Designing a minibinder for a Mycobacteriales anti-sigma factor antagonist

The binder covers a mostly helical surface of its target, an anti-sigma factor antagonist from Mycobacteriales, where hydrophobic side chains lie beside serines and the end of a strand. The binder itself is a 64-residue minibinder with three strands and a helix.

Target sequence: MTADESGLGPQHFDVIVEWRDQDVVLSVSGELDLVTAPDLSESVALVLEKSPSAVVIDLSDVGFLASAGMSLLASTHQQLGGTAGFAVVADGPATGRPLTLVGLDEVFGIYATVDEALVAIHAGRS

Starting binder sequence: SPPEEAYTVEPITKDGKNHYALTQYRYNEKKEKYEILATADDPLPVEILEKMKKTIEKNFGDLQ

The two are predicted to dock like this:
């Protein structure tokens, strides 16, 4: 039984918000670029209104990370300014590699999994 | 062999404020050169911009 994917694009952008007590995880899928970054920015703005203790942006299902996405991650970190823990989940050539190559791994923590990100945030908020 | 993707970051001034332009390139093997894939700009503190500039120069400064 094969599902018919007619009428749907091959790459769907989505953001799923999951609260874990005072922490929030934004799980992103699809391509994060100039066209889609505003949707993530809206989701970030909404969760920040609730003053989370930690914000994790999970890029595990992102297949392409463009410069607009990287800029949004840096701006989100700057906006928080240490008032909440911030980390990005990215592992592999589509996401973690570009972030490291542009030096954003020196700005915010990048981890292979959400659990590692949350452990790191809770162990220290630096 | 040249990296498949490369980046530059340049300071710009927009409405009297410091922004940066982050440009993403992809190597076109047929033409043997990098082509612009995407560019974004955003305001960032100068300290973050300088870290990105140094890292990008280290990783891509030899590509001309």
């Amino acid at each position: 039984m094969t599902a018919d994917e007619s009428g749907l694009g091959p790459q769907h952008f989505d953001v799923i918000v999951e609260w874990r007590d005072q922490d929030v995880v934004l799980s992103v899928s699809g391509e994060l670029d100039l066209v889609t970054a505003p949707d993530l920015s809206e989701s970030v703005a909404l969760v920040l209104e609730k003053s989370p203790s930690a914000v994790v942006i999970d890029l595990s299902d992102v297949g392409f990370l463009a410069s607009a996405g990287m800029s949004l991650l840096a701006s989100t970190h700057q906006q928080l300014g240490g008032t909440a823990g911030f980390a990005v989940v990215a592992d592999g050539p589509a996401t973690g590699r570009p972030l490291t190559l542009v030096g954003l791994d020196e700005v915010f923590g990048i981890y292979a999994t959400v659990d590692e990100a949350l452990v790191a945030i809770h162990a220290g908020r630096s | 062999s040249p990296p498949e993707e490369a980046y530059t970051v340049e300071p710009i001034t927009k409405d009297g404020k410091n922004h940066y332009a982050l440009t993403q390139y992809r190597y076109n093997e047929k033409k043997e050169k990098y082509e612009i894939l995407a560019t974004a700009d955003d305001p960032l503190p100068v300290e973050i911009l300088e870290k990105m500039k140094k890292t990008i120069e280290k990783n891509f400064g030899d590509l001309q």

At the start, binder Y7 and L22 rest against target M70, while Q24 and A40 meet target S67 and L37 touches target F64. A binder loop carrying D42, L44 and P45 runs along target S71, A74, S75 and Q78. The binder helix lays I48, M52, T55, I56, N59 and F60 across the target stretch from L101 to V107.

Nothing here is measured in a lab: the structures are predicted, and each effect is judged by a computed score for the interface. Every step makes its substitutions in the running best, initially the starting design, and is compared with it.

1. What does L22F do on the binder's second strand? Prediction: the modelled interface improves. Phenylalanine keeps leucine's backbone hydrogen bond to target S67 and its packing against S67 and M70, and also reaches V102. The larger ring plausibly bridges those two hydrophobic side chains. Elsewhere, binder L44 and I48 gain contact with target S71 and A74 respectively, while M52 loses target V102. L22F is carried forward.

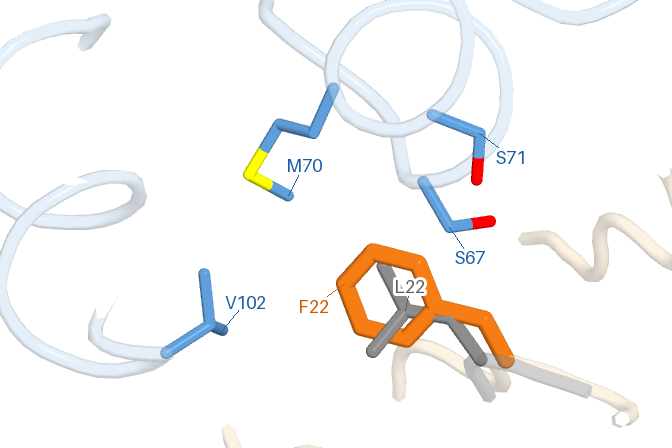
L22F beside target S67, M70, S71 and V102, with the old side chain gray, the new one orange and target residues blue. Dashes in these pictures mark polar contacts in a single prediction; the description keeps to bonds found in a majority of the models.

2. How does L44Q fare in the binder loop? Prediction: it is far inferior by the score. Leucine lies against target S71, and with glutamine the binder can no longer be placed reliably. Although serine is polar, a nonpolar side chain seems to suit this spot on the target helix. L44 stays.

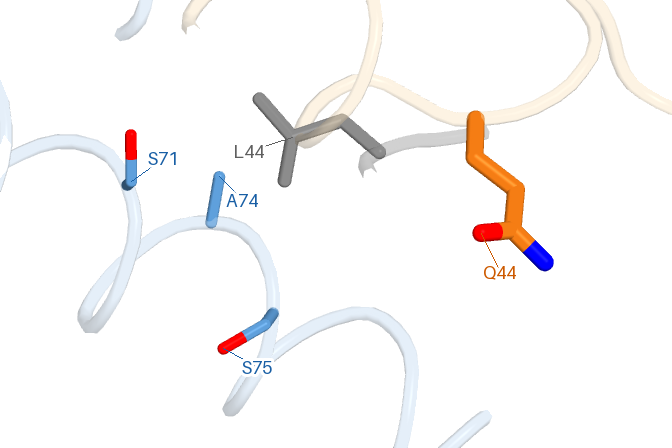
L44Q with target S71, A74 and S75.

3. What follows from L37V+M52H, on the third strand and the helix? Prediction: the pair is expected to hurt greatly. L37 touches target F64 and M52 touches target L104, but the variant has no dependable docking position. Valine's shorter reach or histidine's polarity could spoil these hydrophobic contacts, and the step cannot separate them. Neither is kept.

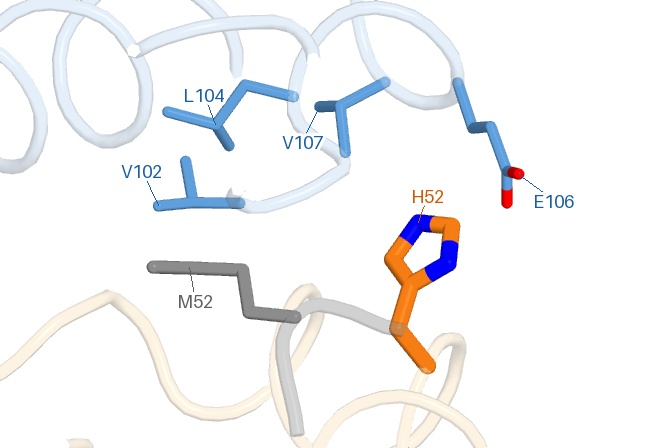
M52H laid onto the earlier pose, near target V102, L104, E106 and V107.

4. How about A40D+P43G? Prediction: the modelled interface deteriorates sharply. A40, on the third strand, sits against target S67 and A68, while loop residue P43 only grazes target S75. The variant's placement is uncertain. Aspartate may force a charge into a tight space, or glycine may loosen the loop. The running best stands.

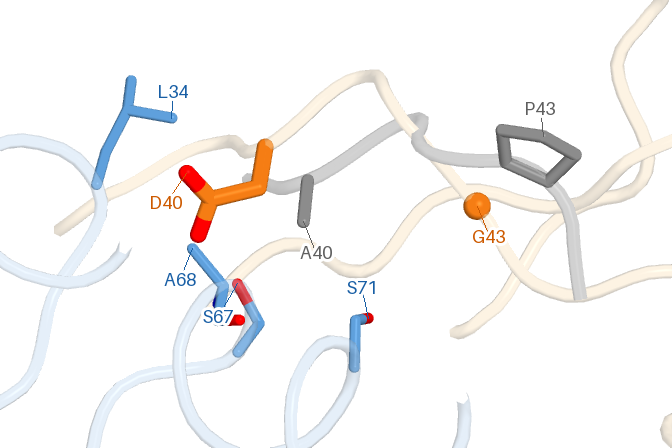
A40D+P43G on the earlier pose, with target L34, S67, A68 and S71.

5. What happens with P45N alone? Prediction: the effect is strongly negative. Proline leans on target Q78 from the binder loop. Asparagine could in principle hydrogen-bond to glutamine, yet no convincing complex emerges, so its shape or backbone preferences may fit poorly here. The substitution is dropped.

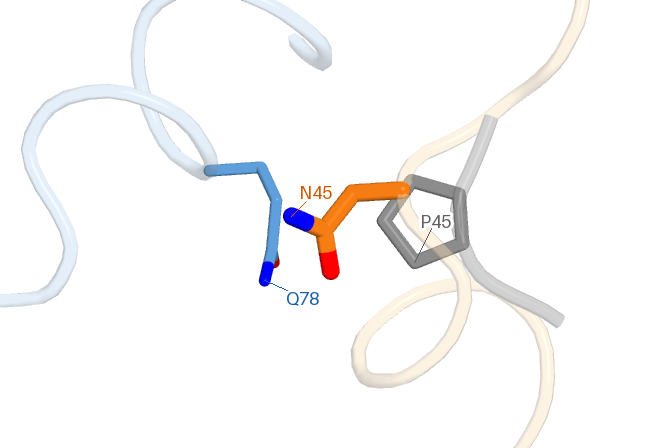
P45N overlaid on the earlier pose beside target Q78.

6. Does P45L+F60K help or hurt? Prediction: it is expected to hurt badly. P45 meets target Q78 and helix residue F60 meets target L101, and changing both leaves the binder without a settled position. Leucine might crowd the loop, while lysine would bring a charge to a hydrophobic contact. Either could be responsible, and both are discarded.

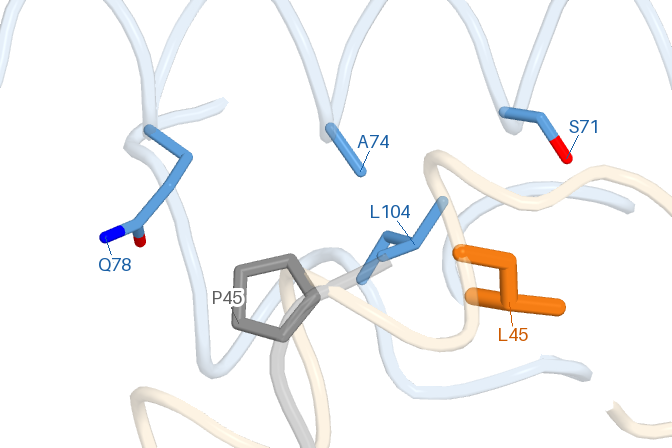
P45L on the earlier pose, with target S71, A74, Q78 and L104.

7. What is the effect of M52Q in the helix? Prediction: the variant is much inferior by the score. Methionine nestles against target L104, whereas the glutamine variant gives no trustworthy contacts. The two side chains are similar in length, which suggests that polarity is the problem, as it may be with histidine in step 3. M52 remains.

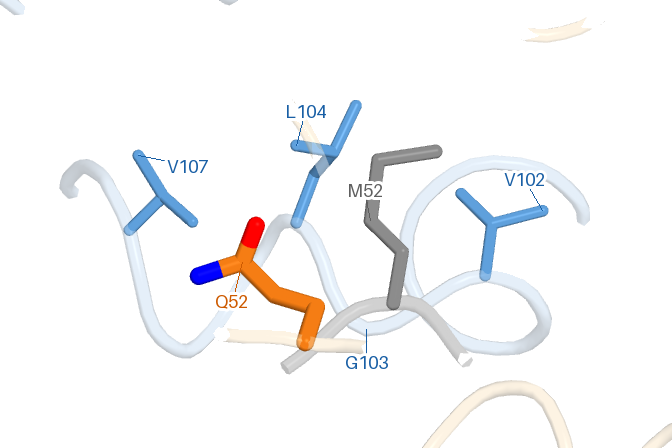
M52Q among target V102, G103, L104 and V107.

8. Where does A38E+P45W lead? Prediction: the modelled interface deteriorates severely. A38, on the third strand, only brushes target A66 and S67, and P45 rests on target Q78. Both replacements add bulk and one adds charge, but without a reliable arrangement of the complex, the contacts cannot show which matters. The pair is set aside.

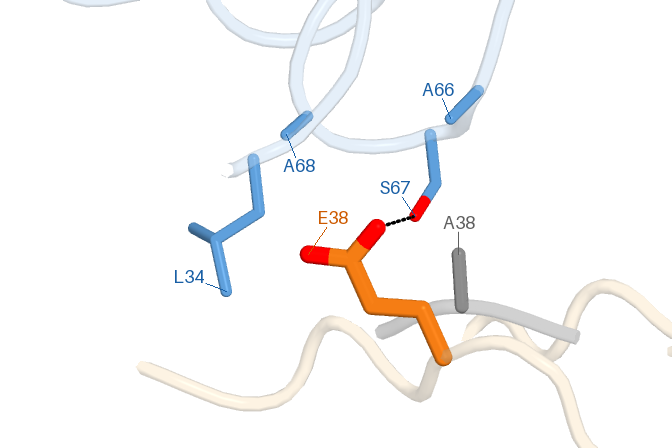
A38E near target L34, A66, S67 and A68.

9. How does the loop respond to L44H? Prediction: the effect is large and negative. Leucine's contact with target S71 gives way to an uncertain placement of the whole binder. Histidine and glutamine differ in shape but are both more polar than leucine, supporting the inference that this position favors a hydrophobic side chain. L44 is retained.

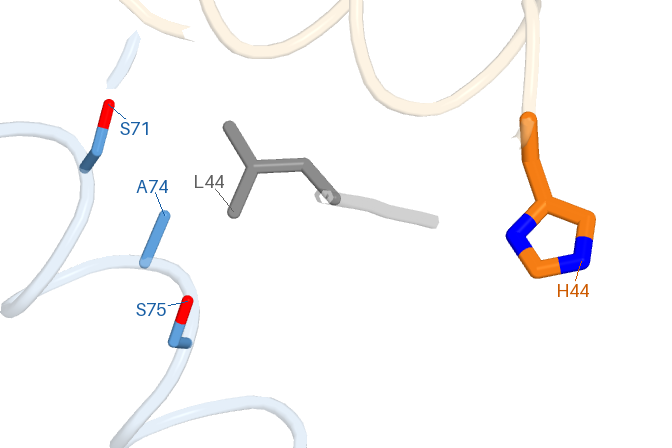
L44H laid onto the earlier pose beside target S71, A74 and S75.

10. What comes of Q24T+E47D? Prediction: it is far inferior by the score. On the second strand, Q24 lies against target F64 in the running best, while threonine instead hydrogen-bonds to the backbone and side chain of target S67. Helix position 47 has no steady target contact with either acid, and binder I48 loses target A74. The new bonds may not repay the lost packing, or aspartate may weaken the helix. Neither substitution is kept.

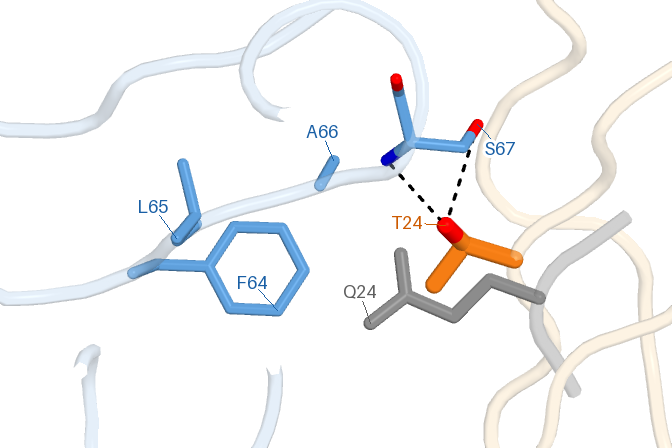
Q24T with target F64, L65, A66 and S67.

11. What if the helix carries F60V? Prediction: this is expected to hurt a great deal. Phenylalanine covers target L101, and with valine the binder finds no clear seat. Valine is still hydrophobic, so the loss probably reflects its shorter reach or its poorer fit in a helix. F60 stays.

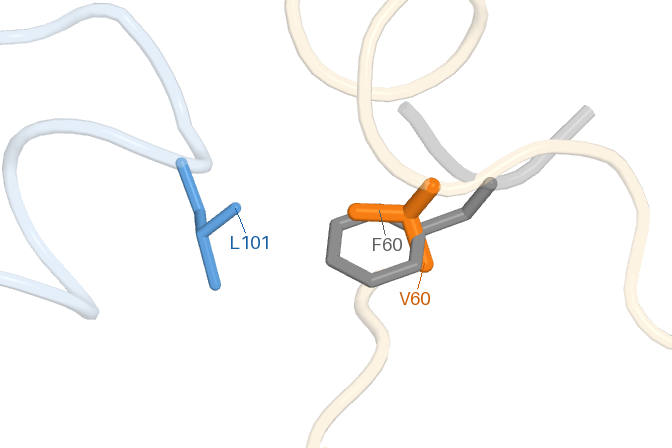
F60V next to target L101.

12. How does R26E+N59F turn out? Prediction: the modelled interface deteriorates greatly. R26, on the second strand, hardly reaches target F64, while helix residue N59 hydrogen-bonds to the backbone of target L101. The variant's position is unresolved. A phenylalanine side chain cannot make that bond, though the charge reversal may also contribute. The running best is unchanged.

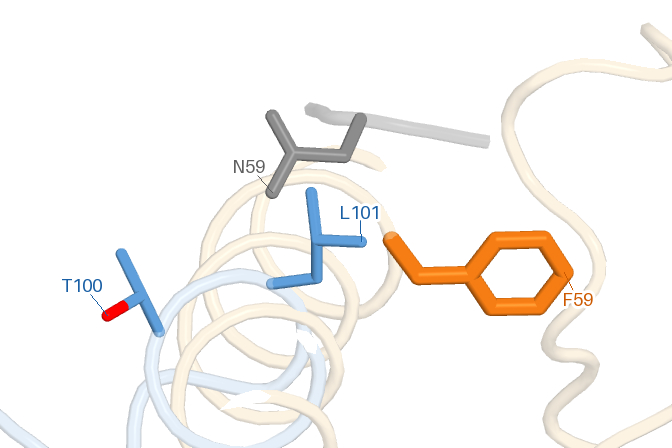
N59F on the earlier pose, near target T100 and L101.

13. What does E47L do in the helix? Prediction: its effect is strongly negative. E47 has no lasting contact with the target, yet the leucine variant cannot be docked with confidence. The contacts do not explain this result, although an effect on the binder's own fold is possible. E47 remains.

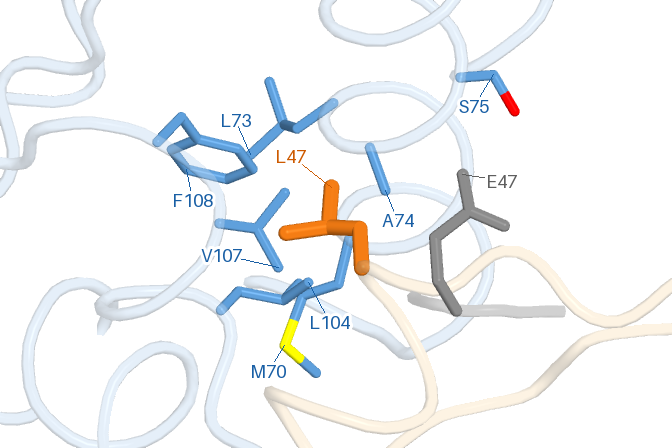
E47L overlaid on the earlier pose, with target residues including M70, A74, L104 and V107.

14. What about F22V+A38R, on the second and third strands? Prediction: the pair is far inferior by the score. F22 engages target S67, M70 and V102, and A38 skims target A66 and S67, but the variant yields no credible complex. Valine may leave a gap where the ring sits, or arginine may be hard to accommodate. Both are dropped.

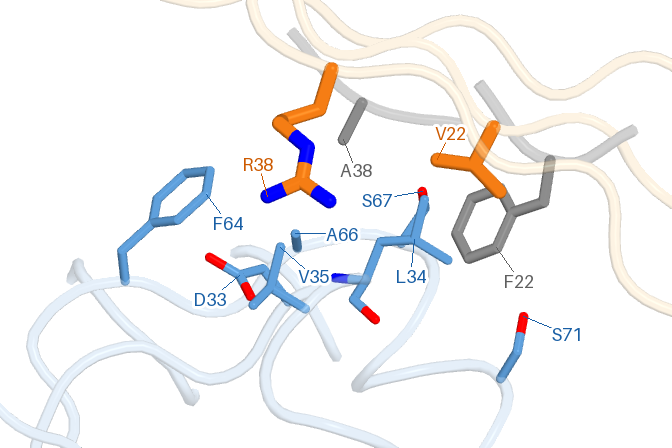
F22V+A38R on the earlier pose, with target residues including D33, L34, F64, A66 and S67.

15. How does A38E fare by itself? Prediction: it is superior by the score. Where alanine scarcely meets the target, glutamate lies against D33, L34, A66 and A68 and hydrogen-bonds to the backbones of L34, S67 and A68, while its own backbone bonds to S67. Backbone NH groups suit a carboxylate, apparently enough to outweigh the nearby negative charge of target D33. Binder Q24 shifts from target F64 to A66, and L44 and I48 lose target S71 and A74 respectively. A38E joins the running best, and the loss in step 8 now points to P45W, alone or in combination.

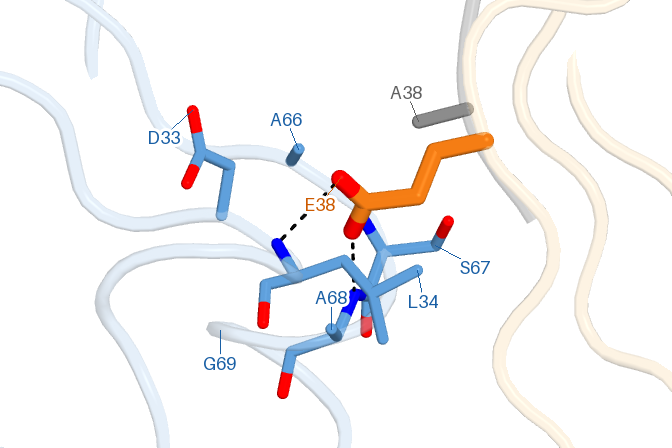
A38E with target D33, L34, A66, S67, A68 and G69.

16. What results from E5Y+P45S? Prediction: the pair is expected to help. On the first strand, tyrosine settles against target F64, which glutamate only grazes. In the loop, proline's packing on target Q78 becomes a hydrogen bond from the serine backbone. The backbone of binder P43 also bonds to Q78, D42 gains packing and a hydrogen bond with target S71, and A40 loses target S67. Aromatic packing, a better-seated loop or both may account for the gain. Both substitutions are carried forward.

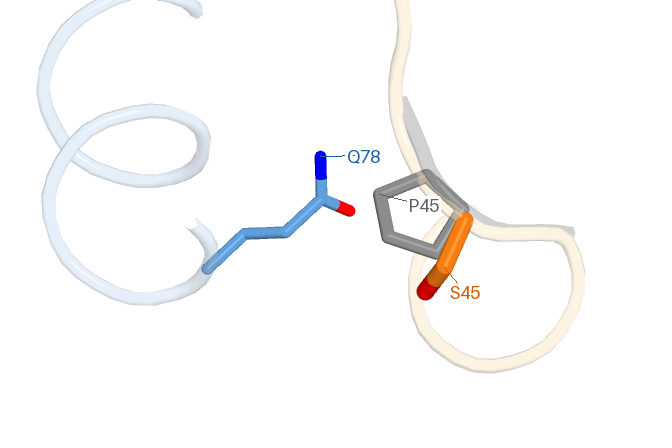
P45S beside target Q78.

17. What is the effect of T55V in the helix? Prediction: the score is about the same. Threonine and valine have similar shapes, and both lie against target V102 and G103, so the hydroxyl appears to matter little. The running best keeps T55.

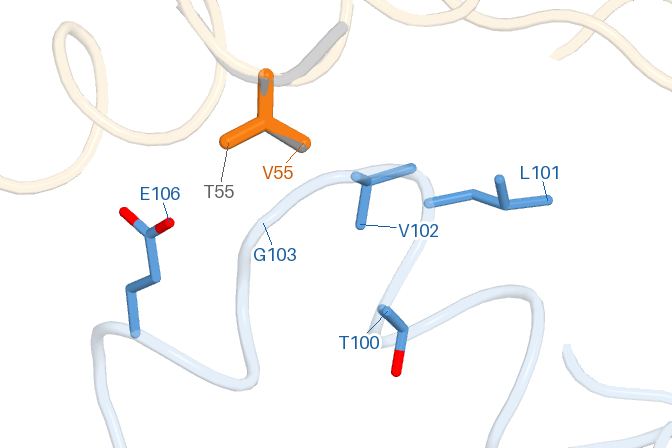
T55V near target T100, L101, V102, G103 and E106.

18. How does D42E play out in the loop? Prediction: the effect is roughly neutral. Aspartate touches and hydrogen-bonds to target S71, while the longer glutamate only brushes S71 and S75. That bond therefore seems dispensable, perhaps because water can take its place. D42 stays.

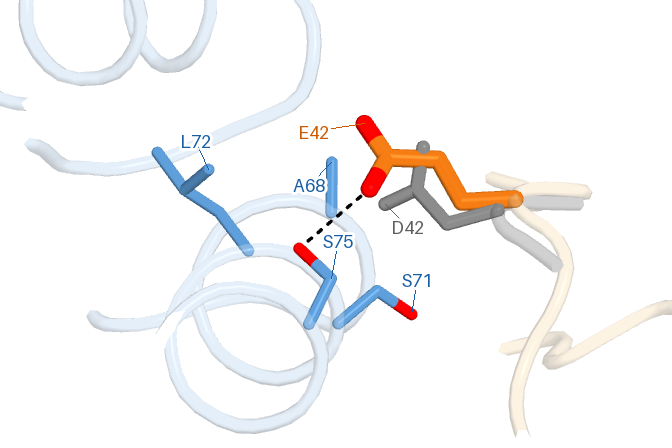
D42E with target A68, S71, L72 and S75.

19. What does I36K+T55V bring? Prediction: the modelled interface holds about level. Position 36, on the third strand, makes no steady target contact as isoleucine or lysine, and valine again keeps threonine's contacts with target V102 and G103. Neither substitution is adopted.

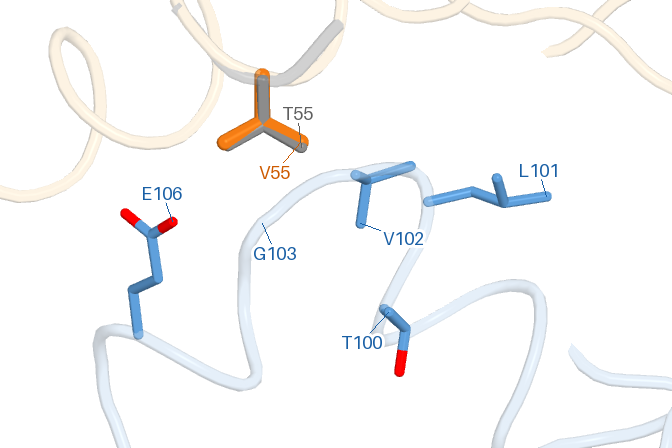
T55V alongside target T100, L101, V102, G103 and E106.

The overall best is the design from step 16, carrying E5Y+L22F+A38E+P45S. It is far superior to the start by the score, and its interface is predicted with confidence.

Final binder sequence: SPPEYAYTVEPITKDGKNHYAFTQYRYNEKKEKYEILETADDPLSVEILEKMKKTIEKNFGDLQ

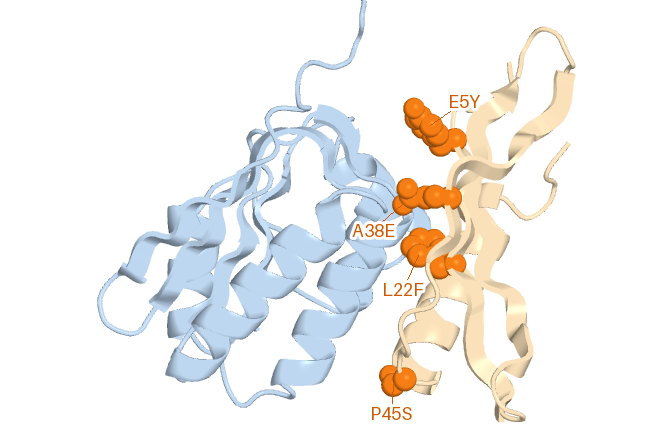
The whole final complex, with the target pale blue, the binder pale orange and the side chains of E5Y+L22F+A38E+P45S as orange spheres.

On the binder's strands, the predictions favor an aromatic ring at position 22 spanning target M70 and V102, and a glutamate at 38 bonding to the target backbone at L34, S67 and A68. Each is supported by a single substitution. Tyrosine at 5, against target F64, and a small serine at 45, whose backbone bonds to target Q78, are favored as a pair.

The predictions also favor keeping sizeable hydrophobic side chains in the loop and helix: L44 against target A74 and S75, M52 against target L104, and F60 against target L101. A small A40 and a hydrogen-bonding N59 look worth preserving, as do Q24 and L37, though that evidence comes only from paired substitutions. Binder positions 42 and 55 tolerate conservative changes.

The changes to avoid, by these predictions, are polar replacements at binder positions 44 and 52, valine at 60, and asparagine or probably anything bulky at 45. Leucine at 47 is also disfavored, even though the glutamate it replaces has no steady contact with the target.